Engineer: Which surface does this minibinder cover on the target, a winged helix-turn-helix transcriptional regulator from Erysipelotrichaceae?

Analyst: A mostly helical face, together with neighboring loops and a bit of strand. The binder meets it with helices 1 and 4. Nothing here is measured: structures and binding effects are all computed.

Engineer: The target sequence is: MNLRLNQQDRIVYADGEALHLTKSECGILSVLMAHPDCVVSSEQIYREVFAQEPYACRGTIYVHVRHLRAKIEQDPDCPQHILMAWGKGYLYHP

The starting binder is: SNQELEDAISDLIVSVETIILLIGGPATKKLAKVLKKLIKDAIKQRKNDKGLLKEAKKLEKQIKGQNPENDKLIEHAIKQAETILKMMQ

Predicted complex (target, then binder):
């Protein structure tokens, strides 16, 4: 089942549940969902979400994605929607 | 607002986890513990964490100088903690 994001209210609908997202989680999911199946680098995600010079982007985005997956993936250890493209970044798969 | 405080706390939690992931050593472990206590106090809306912030800044000085990316991450985490304390005044 596809995820649906209400960015204004920071609500994601996943598997029949409405889940609240933090500002950062919502920003990350929004960036990825804007271009489904397109890889977005950790550096690009950081720049778009935090509007700051990137530092430790891979680690910071990795931890945020882990928290996001824990909320929206049925099995966060085997994600179906927020996928890592090894060495390149992350993508949203519908 | 209460949502702004929750967002700030969540971002500091991520920063602390990232510090633990990327940076090793006993001073880093102490810094993470100090910041975790500040986070815990903020969640409970307890006041007067000036001592914890001072200790975090002291530990930052012990760690700085070896890796510019790590230095920026720690500096950012301490600034996040300062912002949280201001929100709670």
């Amino acid at each position: 089942m596809n995820l649906r994001l209400n960015q204004q209210d920071r609500i994601v609908y996943a598997d029949g549940e409405a889940l609240h997202l933090t500002k950062s989680e919502c920003g990350i999911l929004s960036v990825l969902m804007a271009h489904p199946d397109c890889v977005v680098s950790s550096e690009q995600i950081y720049r778009e979400v935090f509007a700051q010079e990137p530092y430790a982007c891979r680690g910071t985005i990795y931890v945020h994605v882990r928290h996001l997956r824990a909320k929206i993936e049925q099995d966060p250890d085997c994600p179906q929607h927020i996928l890592m493209a090894w060495g390149k970044g992350y993508l949203y798969h519908p | 607002s209460n949502q702004e405080l929750e967002d700030a706390i969540s971002d500091l939690i991520v920063s602390v986890e990232t510090i633990i992931l990327l940076i090793g050593g006993p001073a880093t472990k102490k810094l993470a513990k100090v910041l975790k206590k500040l986070i815990k106090d903020a969640i409970k809306q307890r006041k007067n964490d000036k001592g914890l912030l001072k200790e975090a800044k002291k530990l930052e000085k012990q760690i700085k100088g070896q890796n510019p990316e790590n230095d920026k991450l720690i500096e950012h985490a301490i600034k996040q903690a300062e912002t949280i304390l201001k929100m709670m005044q």

How do they fit together?

Analyst: Along binder helix 1, Gln3 and Asp7 reach target Arg10, Ser10 rests on Thr22, and Asp11 hydrogen-bonds to Ser24. Further on, Val14, Glu17, Thr18 and Leu21 lie along the target helix running through Gly59 to His67. From helix 4, Glu69, Lys72, Leu73 and His76 gather around the target loop bearing Tyr55 and Ala56.

Engineer: That is our baseline, to be replaced whenever a mutant beats it. What happens with binder Glu69 to His and Lys72 to Arg, both on helix 4?

Analyst: The modelled interaction gets much weaker. Glu69 lies against target Tyr55 and hydrogen-bonds to the Ala56 backbone, whereas His69 holds no lasting contact. Arg72 meets Tyr55 as the lysine does. Losing the glutamate's grip may matter, but this pair cannot separate the two mutations.

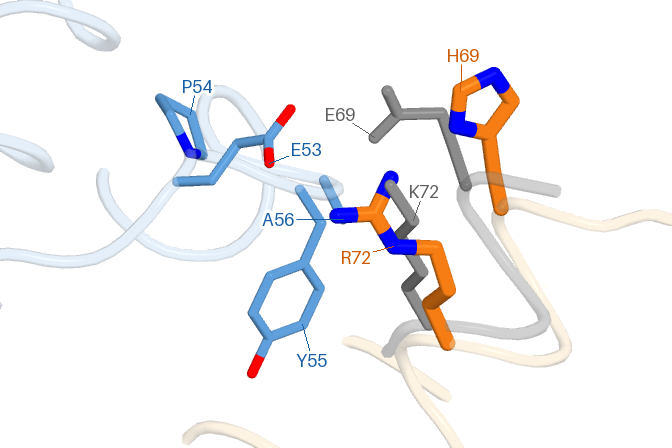
Binder Glu69 to His and Lys72 to Arg near target Tyr55 and Ala56, with old side chains gray, new ones orange and target residues blue. Each close-up shows one of several predicted models, with close polar atoms joined by dashes; the text follows the consensus of the predictions, so the two can differ.

Engineer: And Asp49 to Thr in a binder loop, with Pro68 to Ala on helix 4?

Analyst: This mutant outperforms the baseline in silico, so both mutations stay. Neither position steadily touches the target before or after, and Glu69 even slips off target Tyr55, so contacts don't explain the gain. Alanine generally suits helices better than proline, though any such benefit here is conjecture.

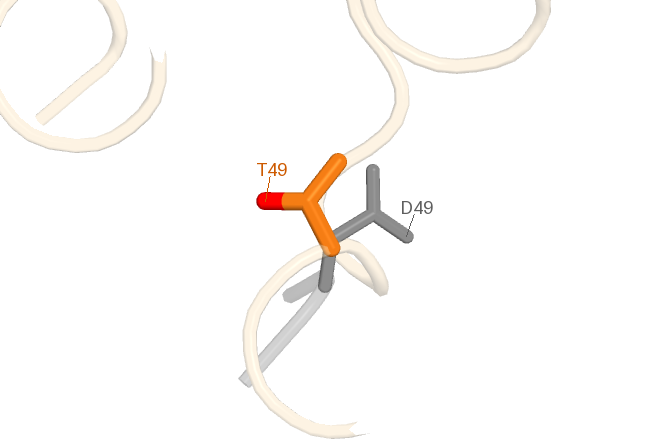
Binder Asp49 to Thr, with no target residue near enough to draw.

Engineer: What about Leu21 to Asp, on helix 1?

Analyst: It underperforms badly in silico. Leucine rests against target Tyr62, while with aspartate the binder has no reliably predicted placement. A short, charged side chain is probably a poor substitute for a hydrophobic one beside that aromatic ring.

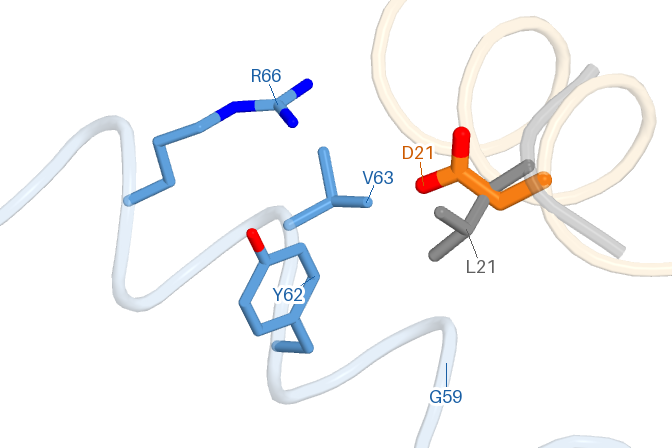
Binder Leu21 to Asp near target Gly59, Tyr62, Val63 and Arg66.

Engineer: How do Lys72 to His and Thr83 to Gln fare on helix 4?

Analyst: The modelled interaction gets stronger, and the pair joins the baseline. His72 keeps lysine's contact with target Tyr55, perhaps with a better fit of ring against ring. Position 83 stays off the interface. Elsewhere, binder Thr18 gains target Thr60 and Glu69 regains Tyr55, while His76 lets go of Tyr55 and Asp7 loses its hydrogen bond to the Lys23 backbone. Neither mutation can take the credit alone.

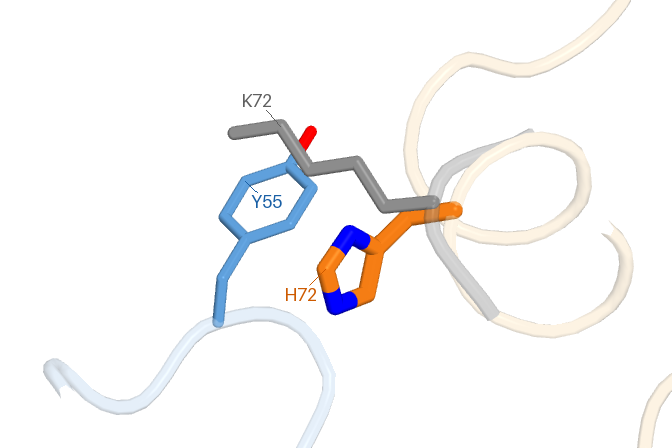
Binder Lys72 to His beside target Tyr55.

Engineer: Suppose Thr18 goes to Gly on helix 1, and Leu73 to Phe on helix 4.

Analyst: Then the modelled interaction is far weaker, with no dependable docking arrangement. In the baseline, Thr18 covers target Gly59 and Thr60, and Leu73 sits on Ala56. Glycine removes a side chain and tends to loosen helices, while phenylalanine may crowd the loop. Either could be responsible.

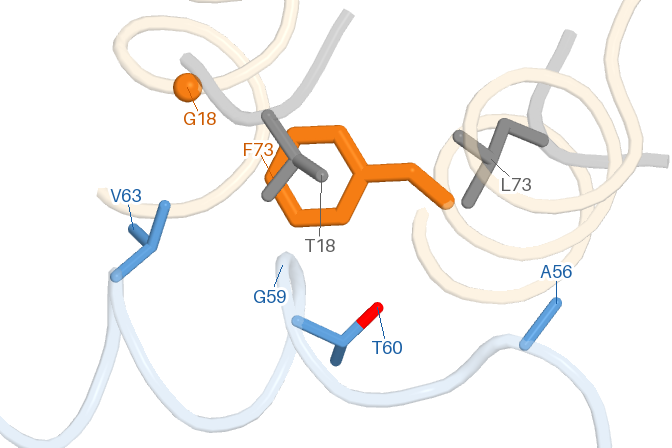
Binder Thr18 to Gly and Leu73 to Phe near target Ala56, Gly59, Thr60 and Val63.

Engineer: What of Leu21 to Ile together with Glu69 to Asp?

Analyst: In silico, that mutant underperforms by a wide margin. Ile21 only grazes target Tyr62, Val63 and Arg66, where leucine sits properly on Tyr62. Asp69 keeps Ala56 but misses Tyr55, and binder Ser10 comes away from target Thr22. Both mutations preserve chemical class, which suggests that shape or reach matters at one or both positions.

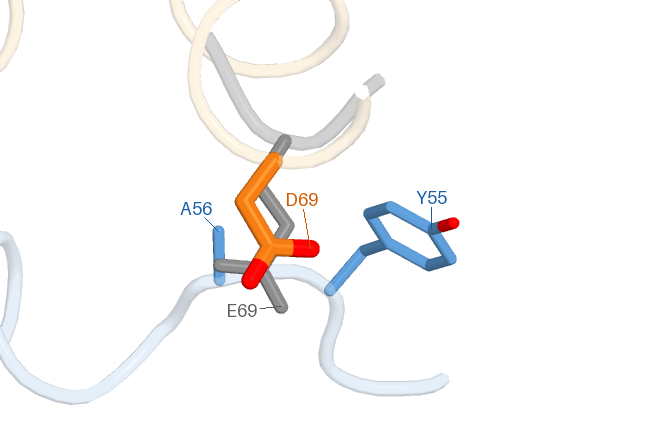
Binder Glu69 to Asp beside target Tyr55 and Ala56.

Engineer: And Gln3 to Trp, near the start of helix 1?

Analyst: The modelled interaction weakens sharply. Glutamine just brushes target Arg10, whereas tryptophan lies against both Arg10 and His20. However, binder Ser10 loses target Thr22. The bulky ring may nudge the helix out of place, so added local contact need not mean a better interface.

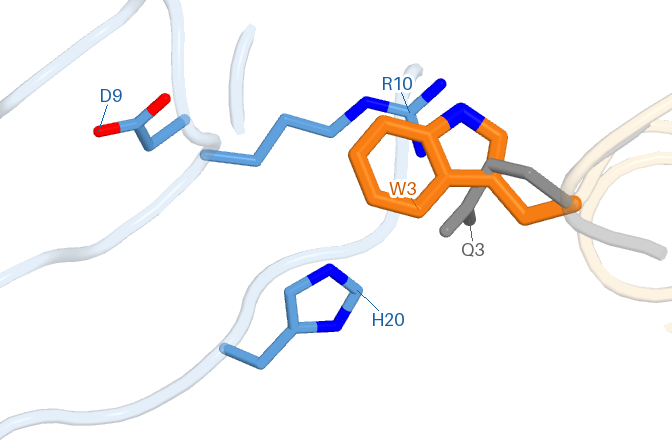
Binder Gln3 to Trp near target Asp9, Arg10 and His20.

Engineer: What does His76 to Gln do on helix 4?

Analyst: It outperforms in silico and becomes part of the baseline. His76 has had no stable partner since the mutations at 72 and 83, but glutamine hydrogen-bonds to target Tyr46. Its flexible amide is well suited to meeting a tyrosine hydroxyl, which plausibly outweighs binder Thr18 losing target Thr60. This time the gain belongs to a single mutation.

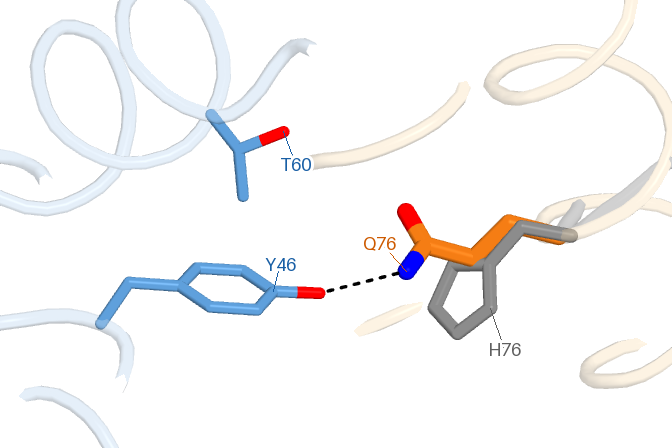
Binder His76 to Gln near target Tyr46 and Thr60.

Engineer: How about Val14 to Ile on helix 1, plus Glu69 to Arg?

Analyst: A much weaker modelled interaction results, and the binder's position becomes uncertain. Val14 normally nestles against target Val63 and His64, and Glu69 against Tyr55 and Ala56. Isoleucine might overfill a snug site, or arginine's length and opposite charge might disturb the loop. The pair doesn't tell us which.

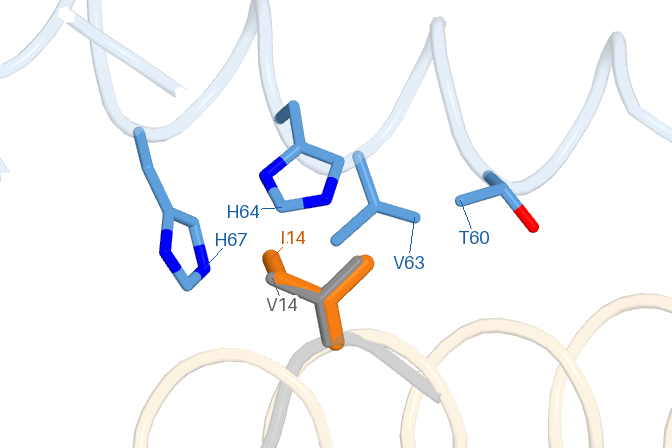
Binder Val14 to Ile, laid onto the earlier design's pose, near target Thr60, Val63, His64 and His67.

Engineer: And Ala68 to Tyr, on helix 4?

Analyst: That underperforms the baseline in silico. Alanine hardly reaches target Tyr55. The new tyrosine does settle against it, but binder Glu69 loses its own contact there. The ring may simply displace a neighbor, although Glu69 also leaves Tyr55 in an earlier mutant that improves, so that is at best a partial explanation.

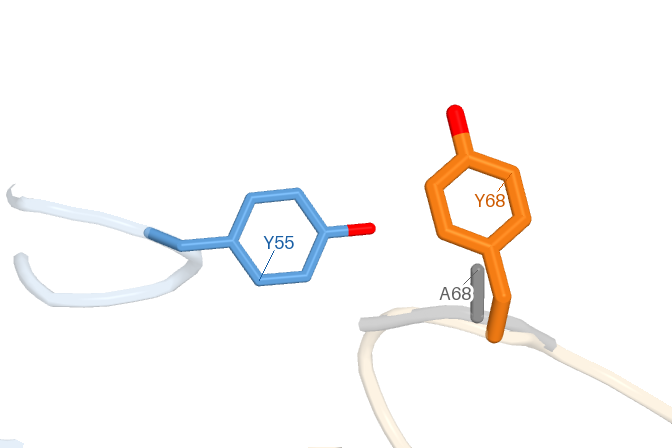
Binder Ala68 to Tyr beside target Tyr55.

Engineer: What happens with His72 to Arg?

Analyst: The modelled interaction gets considerably weaker. Arginine still touches target Tyr55, as histidine does, but again binder Glu69 comes off that ring. A compact side chain may fit this crowded spot better than a long, charged one. It also suggests that Arg72 contributes to the earlier drop, when it accompanies Glu69 to His.

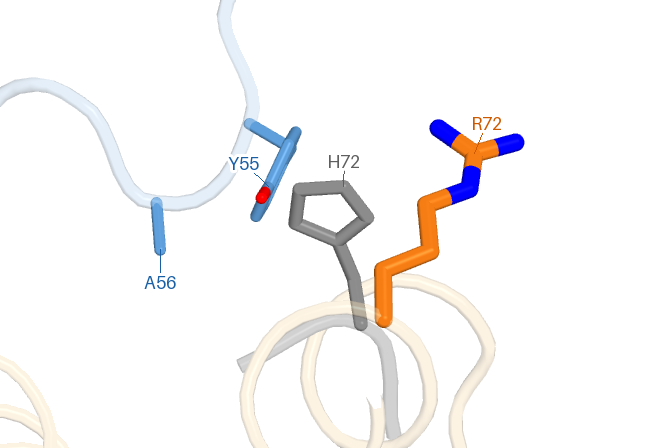
Binder His72 to Arg near target Tyr55 and Ala56.

Engineer: What if Leu21 goes to Glu and Leu73 to Arg?

Analyst: The mutant heavily underperforms in silico, with no convincing bound arrangement. These leucines provide nonpolar contact with target Tyr62 and Ala56, respectively. Charged groups are costly to shield from water, a likely problem at either site, though the mutations aren't separated here.

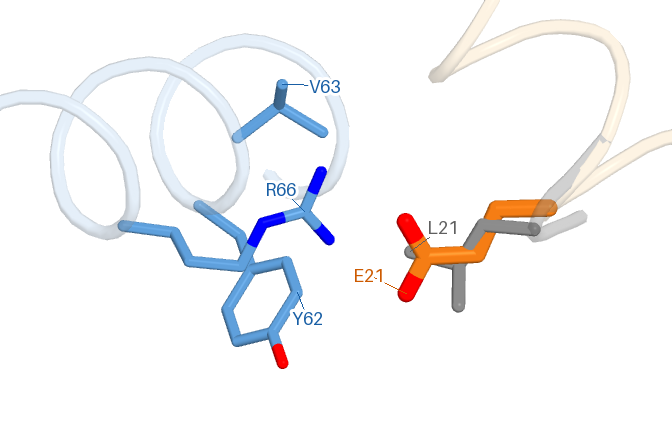
Binder Leu21 to Glu near target Tyr62, Val63 and Arg66.

Engineer: And Glu17 to Asn with Leu21 to Met, a turn apart on helix 1?

Analyst: Here the modelled interaction is far weaker, and no placement can be trusted. Baseline Glu17 lies across target Val63, forms a salt bridge with Arg66 and hydrogen-bonds to His67. Asparagine lacks both its charge and its reach. Methionine stays hydrophobic but may not match leucine's fit on Tyr62, so either could contribute.

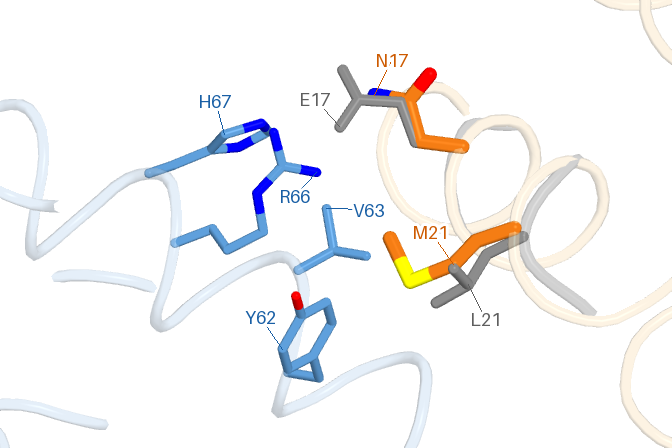
Binder Glu17 to Asn and Leu21 to Met near target Tyr62, Val63, Arg66 and His67.

Engineer: How does Asp11 to Asn do, also on helix 1?

Analyst: The modelled interaction gets weaker. Both side chains hydrogen-bond to target Ser24, so the contacts alone don't account for it. A charged carboxylate often accepts hydrogen bonds more strongly than a neutral amide, which may be the difference.

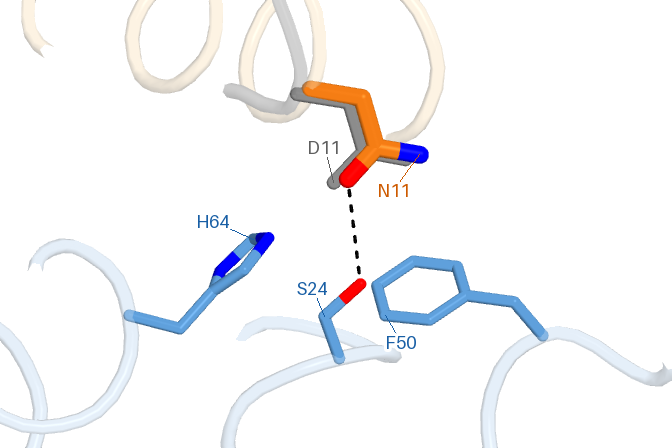
Binder Asp11 to Asn near target Ser24, Phe50 and His64.

Engineer: What about Asp7 to Asn combined with Glu17 to Ile, on the same helix?

Analyst: It underperforms severely in silico, leaving the binding geometry unresolved. Asp7 ordinarily forms a salt bridge with target Arg10 and leans on Lys23, while Glu17 pairs with Arg66. Neither replacement is charged, so the mutant probably sacrifices electrostatic anchors at well-separated points along the helix.

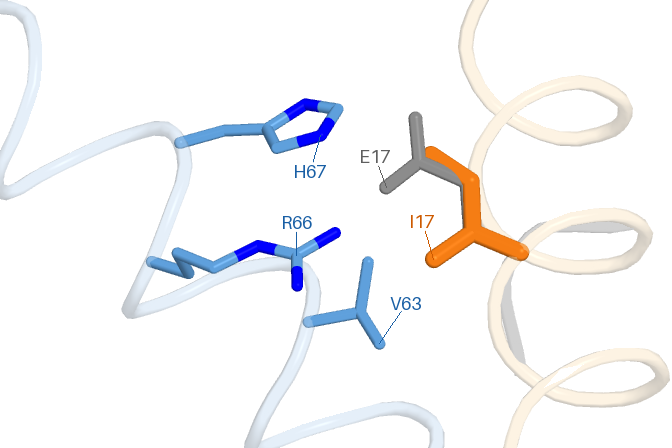
Binder Glu17 to Ile, laid onto the earlier design's pose, near target Val63, Arg66 and His67.

Engineer: And Glu17 to Leu by itself?

Analyst: Again the modelled interaction weakens greatly, without a credible bound position. Leucine could in principle cover target Val63, but it cannot replace glutamate's salt bridge to Arg66 or hydrogen bond to His67. Changing this position alone is enough for the drop, and lost polar pairing would fit the asparagine and isoleucine mutants too.

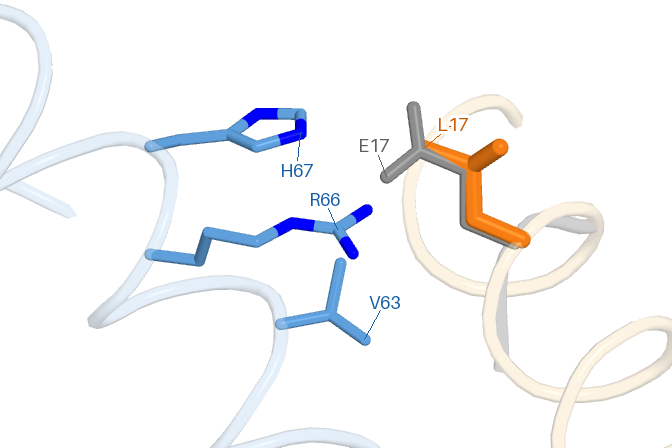
Binder Glu17 to Leu, laid onto the earlier design's pose, near target Val63, Arg66 and His67.

Engineer: What do Thr18 to Val and Ala68 to Phe give?

Analyst: The modelled interaction is essentially unchanged, and the baseline stands. Valine, similar in shape to threonine, keeps target Gly59 and adds Thr60 and Val63. Phe68 only skims Tyr55, like alanine. Both seem tolerated, though opposing effects could be cancelling.

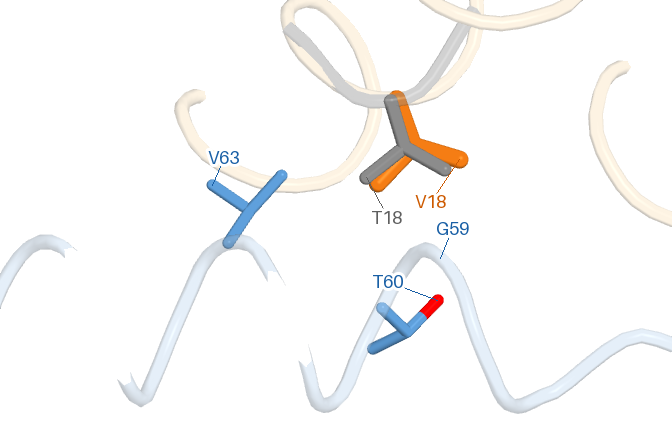
Binder Thr18 to Val near target Gly59, Thr60 and Val63.

Engineer: So which design comes out best?

Analyst: The one carrying Asp49 to Thr, Pro68 to Ala, Lys72 to His, His76 to Gln and Thr83 to Gln. It far outperforms the starting binder in silico, and its interface is predicted with confidence.

Its sequence is: SNQELEDAISDLIVSVETIILLIGGPATKKLAKVLKKLIKDAIKQRKNTKGLLKEAKKLEKQIKGQNAENDHLIEQAIKQAEQILKMMQ

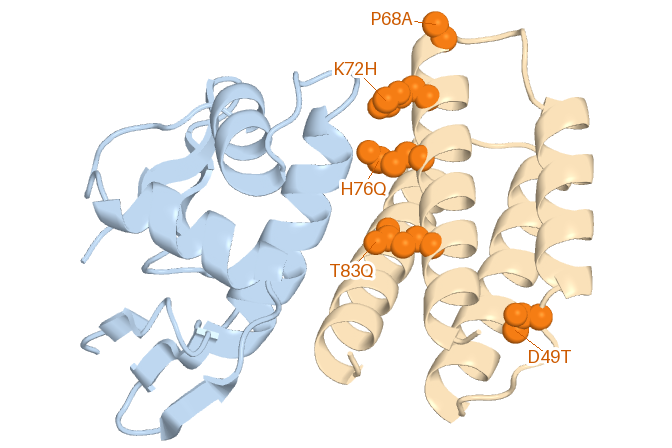
The whole final complex, with the target pale blue, the binder pale orange and side chains that differ from the start as orange spheres.

Engineer: What does this target want from a binder?

Analyst: On binder helix 1, the predictions favor acidic side chains: Glu17 for target Arg66 and His67, Asp11 for Ser24 and, with less direct evidence, Asp7 for Arg10. They also favor Leu21 against Tyr62. Val14 on Val63 and His64 is worth keeping, as is a small branched residue at 18 over Gly59, though both are changed only in pairs.

On helix 4, they favor Gln76 hydrogen-bonding to target Tyr46 and His72 against Tyr55, with Glu69 and Leu73 retained along the Tyr55 and Ala56 loop. They argue against neutralizing the helix 1 acids, placing a charge at 21, or introducing Trp3, Tyr68 or Arg72. Well-matched charge and shape appear to count for more here than simply touching more of the target.